A nanobody against a bacterial carbonic anhydrase

Target carbonic anhydrase: MIDLIKTSCQYEIVGILDAQLDVDSEVSGVTVLGDDSVLLELYGKGIKHACIAIGSVKDNSKRKAMYEKVKHAGFSIPTLIHPSAIISDKSQILEGVQVMAGAIVQTNALIGENTIVNTRAIVEHDCIISSHVHICSGAVMSGGCIIGEGTFIGAGATVIHGIKIGKGALIGAGSVVITNVPDGAAVKGVPAK

Starting nanobody, numbered sequentially along the chain: QVQLQESGGGLVQAGGSLRLSCAASGSISSMDRMGWYRQAPGKLRELVAAIAGDRPYDYADSVKGRFTISRDNAKNTVYLQMNSLKAEDTAVYYCNARRKPGPPFEDYWGQGTQVTVSS

A model of the two together, with the target as the first chain:
Amino acid sequence: MIDLIKTSCQYEIVGILDAQLDVDSEVSGVTVLGDDSVLLELYGKGIKHACIAIGSVKDNSKRKAMYEKVKHAGFSIPTLIHPSAIISDKSQILEGVQVMAGAIVQTNALIGENTIVNTRAIVEHDCIISSHVHICSGAVMSGGCIIGEGTFIGAGATVIHGIKIGKGALIGAGSVVITNVPDGAAVKGVPAK
Amino acid sequence: QVQLQESGGGLVQAGGSLRLSCAASGSISSMDRMGWYRQAPGKLRELVAAIAGDRPYDYADSVKGRFTISRDNAKNTVYLQMNSLKAEDTAVYYCNARRKPGPPFEDYWGQGTQVTVSS
Repeated sequence: MIDLIKTSCQYEIVGILDAQLDVDSEVSGVTVLGDDSVLLELYGKGIKHACIAIGSVKDNSKRKAMYEKVKHAGFSIPTLIHPSAIISDKSQILEGVQVMAGAIVQTNALIGENTIVNTRAIVEHDCIISSHVHICSGAVMSGGCIIGEGTFIGAGATVIHGIKIGKGALIGAGSVVITNVPDGAAVKGVPAK
Repeated sequence: QVQLQESGGGLVQAGGSLRLSCAASGSISSMDRMGWYRQAPGKLRELVAAIAGDRPYDYADSVKGRFTISRDNAKNTVYLQMNSLKAEDTAVYYCNARRKPGPPFEDYWGQGTQVTVSS
């Protein structure tokens, strides 16, 4: 996260909020200011931008909850795009999205709020990726896929064209998805089941 | 500045339908995302449905398959078609608009329209 912000050169990092780290300690030269309880205090002092640095491991609910907490406190959550990412000028990338190194987002794709398009992931033309999704490293969403809110697409997974994946699904790493996946389902393998 | 005005709320029997409208005073084509939220008494405001451009996304689980969001840029209006209404859908419904990510980041809210579903 810190490396992504510094590489983009669009923002100055004021500090880190973390429940586990000591106040006034440092991470990569950035001071820990406290935990989430200080959000409103920082907003009142004129700090209006926040990033969600919580990753996701099979479950995006904590990242979603933090996004919503930060938005309710009044913050803006900027979208951060690595300079090496390839983004079609006809795509729509919404608030709080993170697009990592070497990722590709093609024409008419929609990337919903707080979604991570991880390293070298590919979102092909006309995909609709909902909010709070994680498309892990090297995953490929073929043309016209629709991915429901909070879904986790495992590293190196391939989803063929036109597939609909429901909300809160889990797609195992390296899977090949050739049929639609219902809400909340966990699938893996080649073909994914 | 964008001003949003909701209409189309009211009293309806369970199983009925309503269509909410959100008229904007400025062009909505510059908005990254439009959405409908609702707030029942004693509850937090929750997202009902969102649309970016002409592409709906992010329906609440409780409304999926029953509600449809759409927009008409020529009329500067966003709609929420609500079918198969349930008592649990009773709430004040708010329209929301968001500009592209980047300074300044602005959320615009309407005043709300009451929807009451009776059994």

Nothing was measured at the bench: all structures and effects on binding are computed predictions.

Round 1. The first replacement was Pro101Tyr, in the nanobody's CDR3, where the proline lay against the target's Leu94. It was expected to hurt binding, and the starting design remained the reference. The variant could not be placed on the target with confidence. The aromatic ring may have fitted poorly in this loop, but there were no reliable contacts to show it.

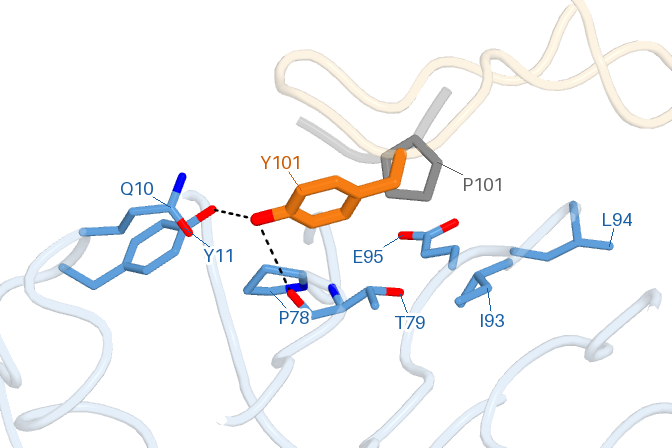
Pro101Tyr near target Pro78, Leu94 and Glu95, with the old side chain gray, the new one orange and target residues blue. Dashes in these pictures mark polar contacts in a single prediction; only those that persist from model to model count as bonds in the text.

Round 2. Tyr59Asn changed a CDR2 residue that hydrogen-bonded to the target's Lys167 through its backbone. This was expected to help, and the variant became the reference. Asn59 kept the backbone bond and also reached Lys167 with its side chain. An amide oxygen is a good acceptor for lysine, which probably accounted for the gain.

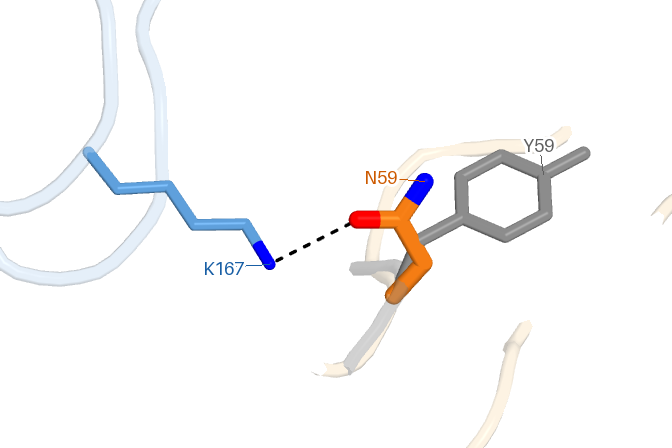
Tyr59Asn beside target Lys167.

Round 3. Arg33, in CDR1, rested against the target's Leu94 and Glu113 and formed a salt bridge with the glutamate. Arg33Lys was expected to hurt badly and was dropped. Although the charge was preserved, no reliable binding mode emerged. Lysine is shorter and lacks the flat guanidinium group, so it may have been unable to combine packing with ion pairing.

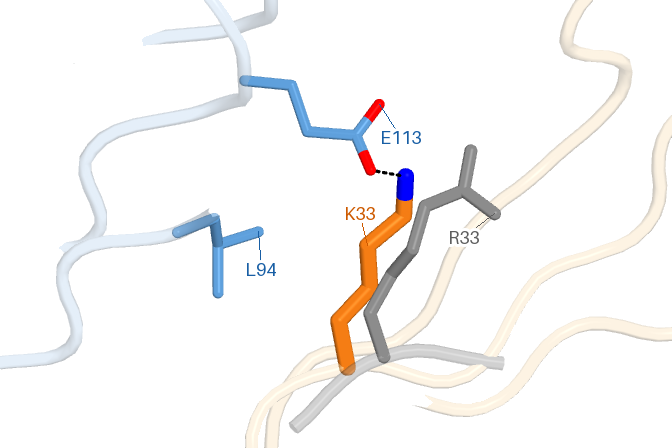
Arg33Lys with target Leu94 and Glu113.

Round 4. Arg33Gln put a neutral amide in place of the same arginine and its bridge to target Glu113. The expected harm was again large, and Arg33 stayed. The position of the nanobody was uncertain here too. Together with the lysine result, this suggested that the site needed arginine's reach and shape along with its charge.

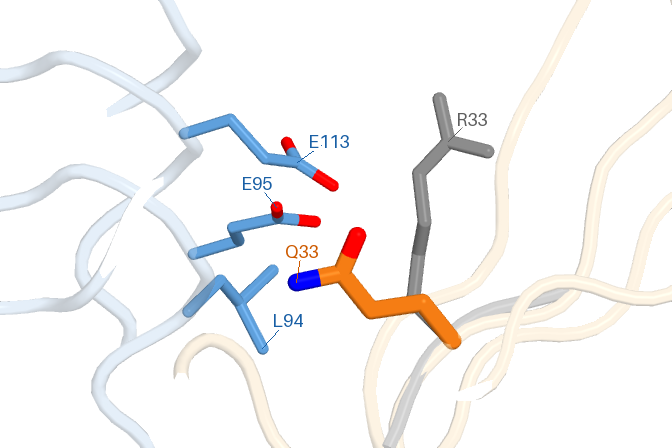
Arg33Gln overlaid on the reference pose, near target Leu94, Glu95 and Glu113.

Round 5. Two CDR2 replacements came together, Ala52Ser and Asp58Leu. Ala52 sat against the target's Leu94 and Leu110, while Asp58 hydrogen-bonded to target Ser130 and Ser131, close to the like charges of Glu113 and Glu149. The pair was expected to hurt severely, and neither was kept. No dependable complex was predicted. Serine brought a hydroxyl to a greasy patch, and leucine removed the side-chain hydrogen bonds along with the charge repulsion, so either could have been responsible.

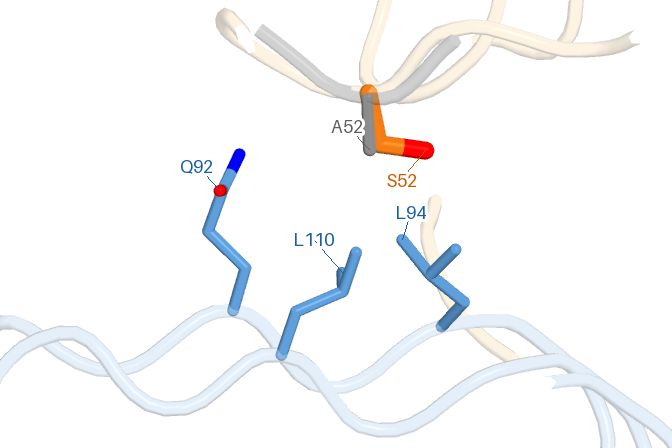
Ala52Ser overlaid on the reference pose, near target Gln92, Leu94 and Leu110.

Round 6. Arg55Glu reversed the charge of a CDR2 residue that hydrogen-bonded to the target's Gln92 and the backbone of Asn108, and lay along Ile128. A large loss of binding was expected, so the reference stood. The variant found no convincing position on the target. A carboxylate cannot donate a hydrogen bond to a backbone carbonyl, which may have been part of the cost.

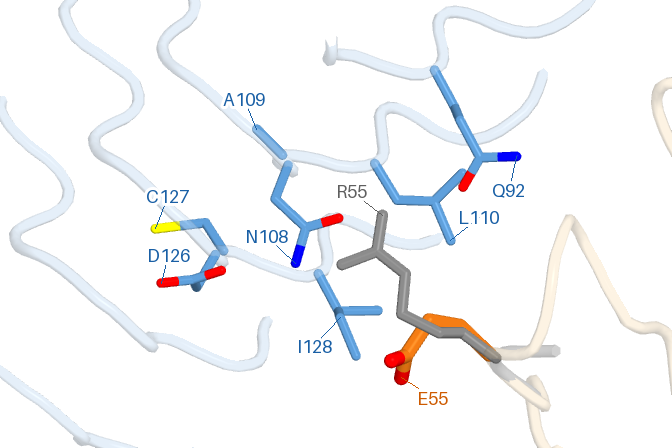
Arg55Glu overlaid on the reference pose, near target Gln92, Asn108, Asp126 and Ile128.

Round 7. Arg55Leu offered a purely hydrophobic side chain where the arginine had both made hydrogen bonds and covered target Ile128. It too was expected to hurt greatly and was discarded. The docking was unreliable even with no negative charge introduced, which pointed to the loss of the arginine itself as the problem.

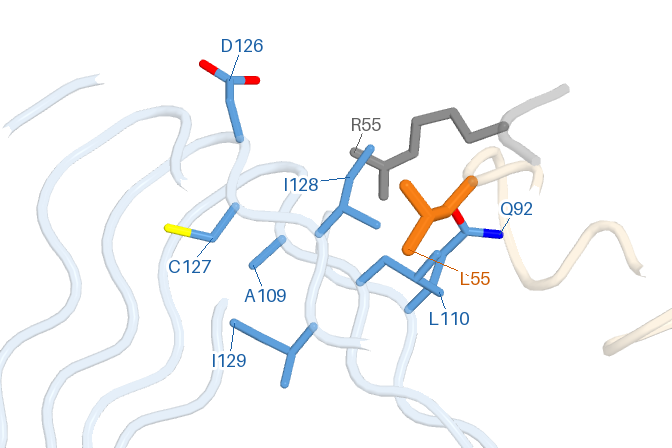
Arg55Leu overlaid on the reference pose, near target Gln92, Leu110 and Ile128.

Round 8. Arg55Ile placed a β-branched residue at the same site, by target Gln92, Asn108 and Ile128. Once more the expected damage was severe, and Arg55 was retained. No trustworthy arrangement resulted. Glutamate, leucine and isoleucine are all shorter than arginine and lack side-chain donors, so reach and hydrogen bonding were probably what mattered.

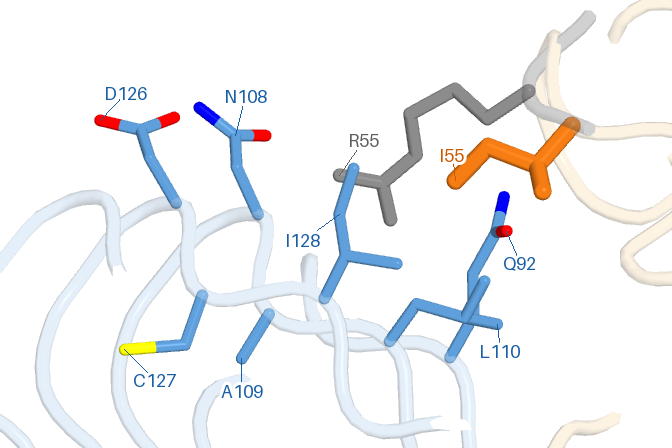
Arg55Ile among target Gln92, Asn108, Leu110 and Ile128.

Round 9. Asn59Thr altered the CDR2 residue that held the target's Lys167 by both backbone and side chain. The replacement was expected to hurt, and asparagine stayed. The complex was too uncertain for contacts to be read. Threonine's hydroxyl may have fallen short of the lysine, and its branching may have disturbed the local backbone.

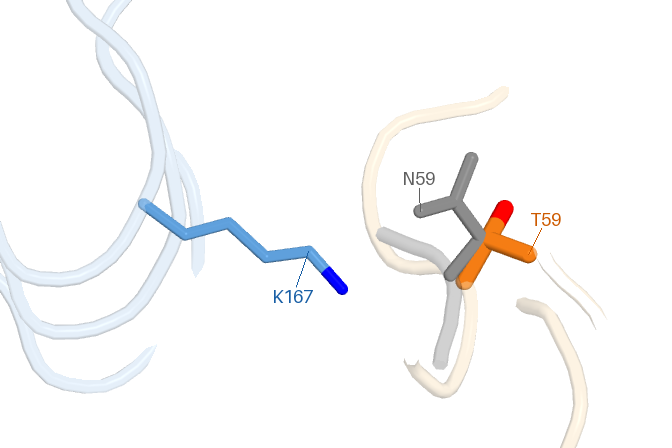
Asn59Thr beside target Lys167.

Round 10. Asn59Gly removed the amide that bonded to target Lys167. This was expected to hurt a great deal and was not carried forward. The nanobody had no well-defined placement. The missing side-chain bond was unlikely to be the whole story, since the original tyrosine had managed without it. Glycine's flexibility may also have loosened the backbone contact.

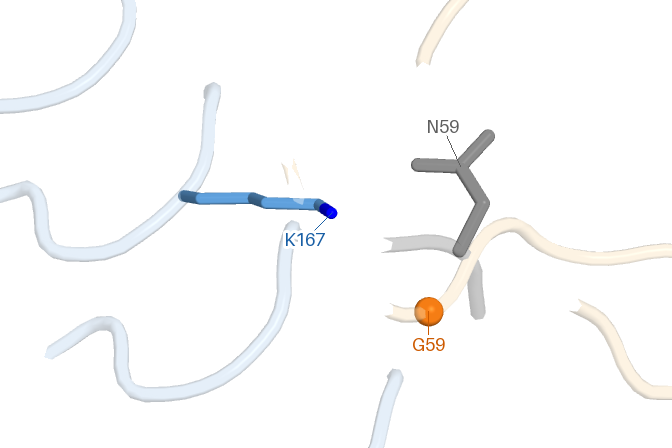
Asn59Gly overlaid on the reference pose, beside target Lys167.

Round 11. Ala52Asn, made alone, changed the small CDR2 side chain tucked against the target's Leu94 and Leu110. Binding was expected to suffer heavily, leaving the reference as it was. Again no credible complex formed. A larger, polar group probably suited the leucines poorly. That would also fit the serine in round 5, although its own effect was never isolated.

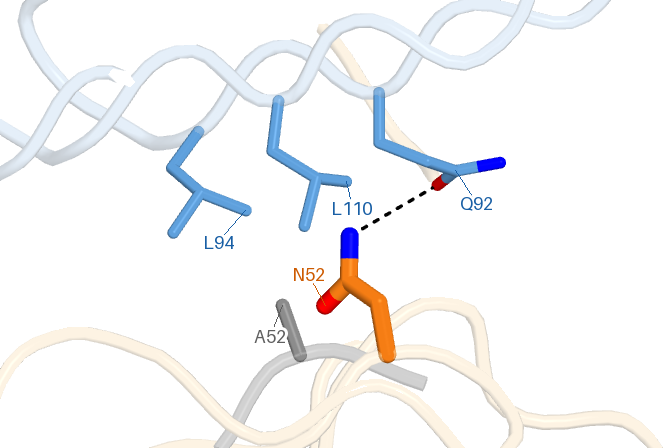
Ala52Asn with target Gln92, Leu94 and Leu110.

Round 12. Gly53Ser added a side chain to a CDR2 residue that only grazed the target's Gln92. It was expected to make little difference, and glycine was kept. Ser53 hydrogen-bonded to Gln92, as did the backbone of the nanobody's Asp32. These new bonds may have done little more than replace bonds to water.

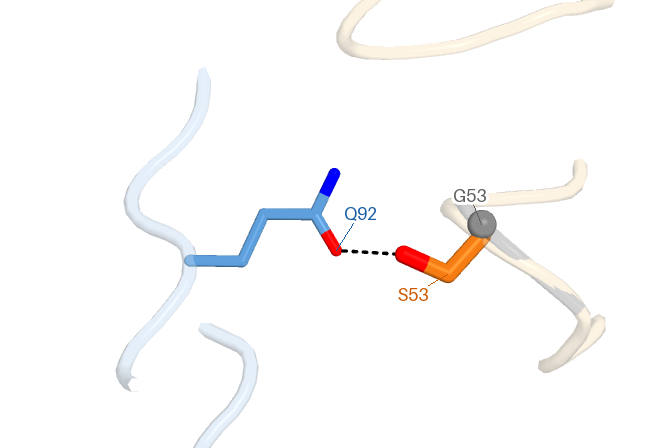
Gly53Ser beside target Gln92.

Round 13. Asp32Ile exchanged an acidic CDR1 residue, which leaned on the target's Leu94, for a hydrophobic one. Predicted binding was essentially unchanged, so the reference stood. Ile32 also packed against Leu94, suggesting that this contact was not very sensitive to polarity.

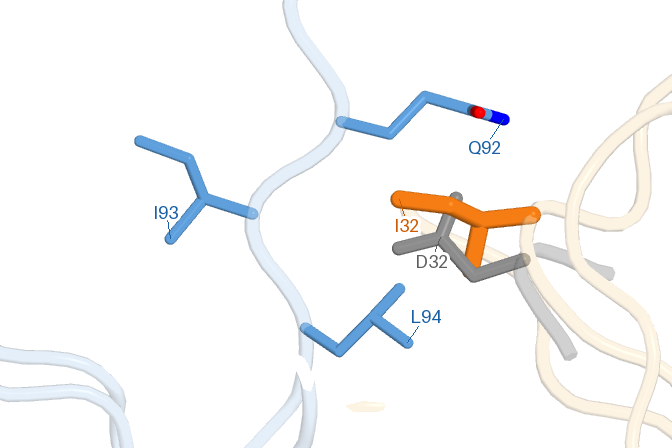
Asp32Ile near target Gln92, Ile93 and Leu94.

Round 14. Pro103Asp and Pro104Tyr replaced neighboring CDR3 prolines. Pro103 just brushed the target's Tyr11, and Pro104 had no consistent partner. Together they were expected to help greatly, and both entered the reference. Asp103 still only skimmed Tyr11, but Tyr104 packed against target His49. The nanobody's Phe105 gave up its packing on His49 and Ser76 and made a backbone hydrogen bond to Ser76. Its Arg55 gained packing on target Leu110, while Arg33 lost its packing on Glu113. The loop seemed to have resettled with a new ring on His49, though neither replacement could be credited alone.

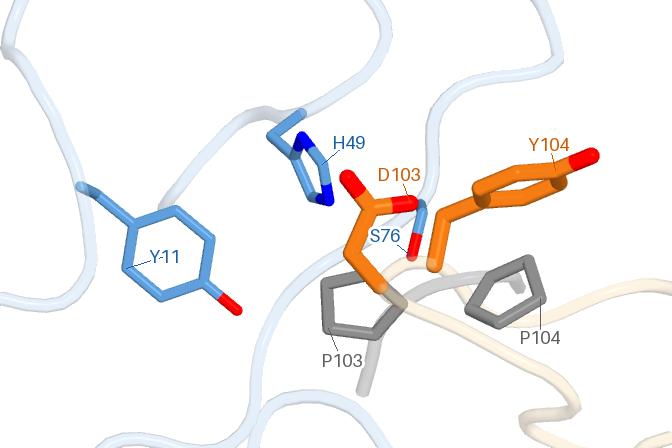
Pro103Asp and Pro104Tyr with target Tyr11, His49 and Ser76.

Round 15. Pro101Arg changed the CDR3 proline from round 1, which by now had no lasting contact with the target. The replacement was expected to help and was kept. Arg101 had no stable partner either, but the nanobody's Asp103 now packed and hydrogen-bonded against target Tyr11 and made a main-chain hydrogen bond with Thr79. The benefit was probably indirect, through the shape of the loop. The contacts did not explain why tyrosine had fared differently, though it had been tried with the neighboring prolines still present.

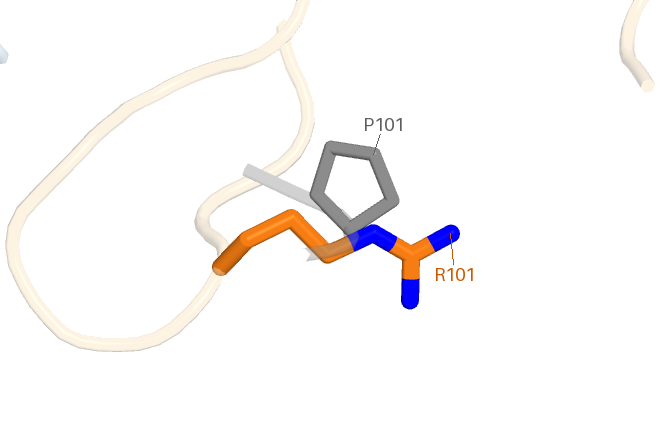
Close-up of Pro101Arg, with no target residue near enough to be drawn.

The best design carried Tyr59Asn, Pro101Arg, Pro103Asp and Pro104Tyr. It was expected to bind far better than the starting nanobody, and its interface was predicted with confidence.

Final nanobody: QVQLQESGGGLVQAGGSLRLSCAASGSISSMDRMGWYRQAPGKLRELVAAIAGDRPYDNADSVKGRFTISRDNAKNTVYLQMNSLKAEDTAVYYCNARRKRGDYFEDYWGQGTQVTVSS

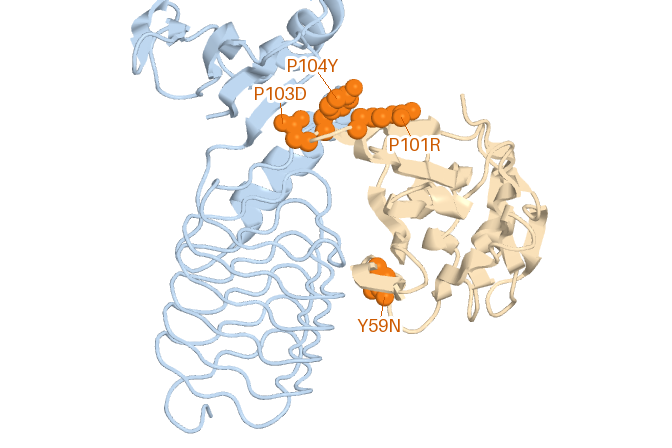
The final complex, with the target pale blue, the nanobody pale orange and the side chains that differ from the start as orange spheres.

For this target, the predictions favored a snug fit over Leu94 and Leu110, ringed by specific polar contacts. On the nanobody, that meant a small nonpolar residue at 52, arginine at 33 to pair with target Glu113, and arginine at 55 to reach the Asn108 backbone and cover Ile128. Asparagine was the preferred residue at 59, facing target Lys167. The nanobody's Tyr57 lay across the leucines and bonded to Glu113, while its Asp61, Lys64, Arg98 and Asp107 formed salt bridges, although none of these was varied.

In CDR3, the predictions favored a loop without the prolines at 101, 103 and 104, setting an aromatic ring on target His49 and hydrogen-bonding to Tyr11, Ser76 and Thr79. They argued against shortening or neutralizing Arg33 and Arg55, putting a larger polar group at 52, using threonine or glycine at 59, and placing tyrosine at 101 in the original loop. Extra hydrogen bonds to target Gln92, or a greasier residue at nanobody position 32, brought no clear predicted gain.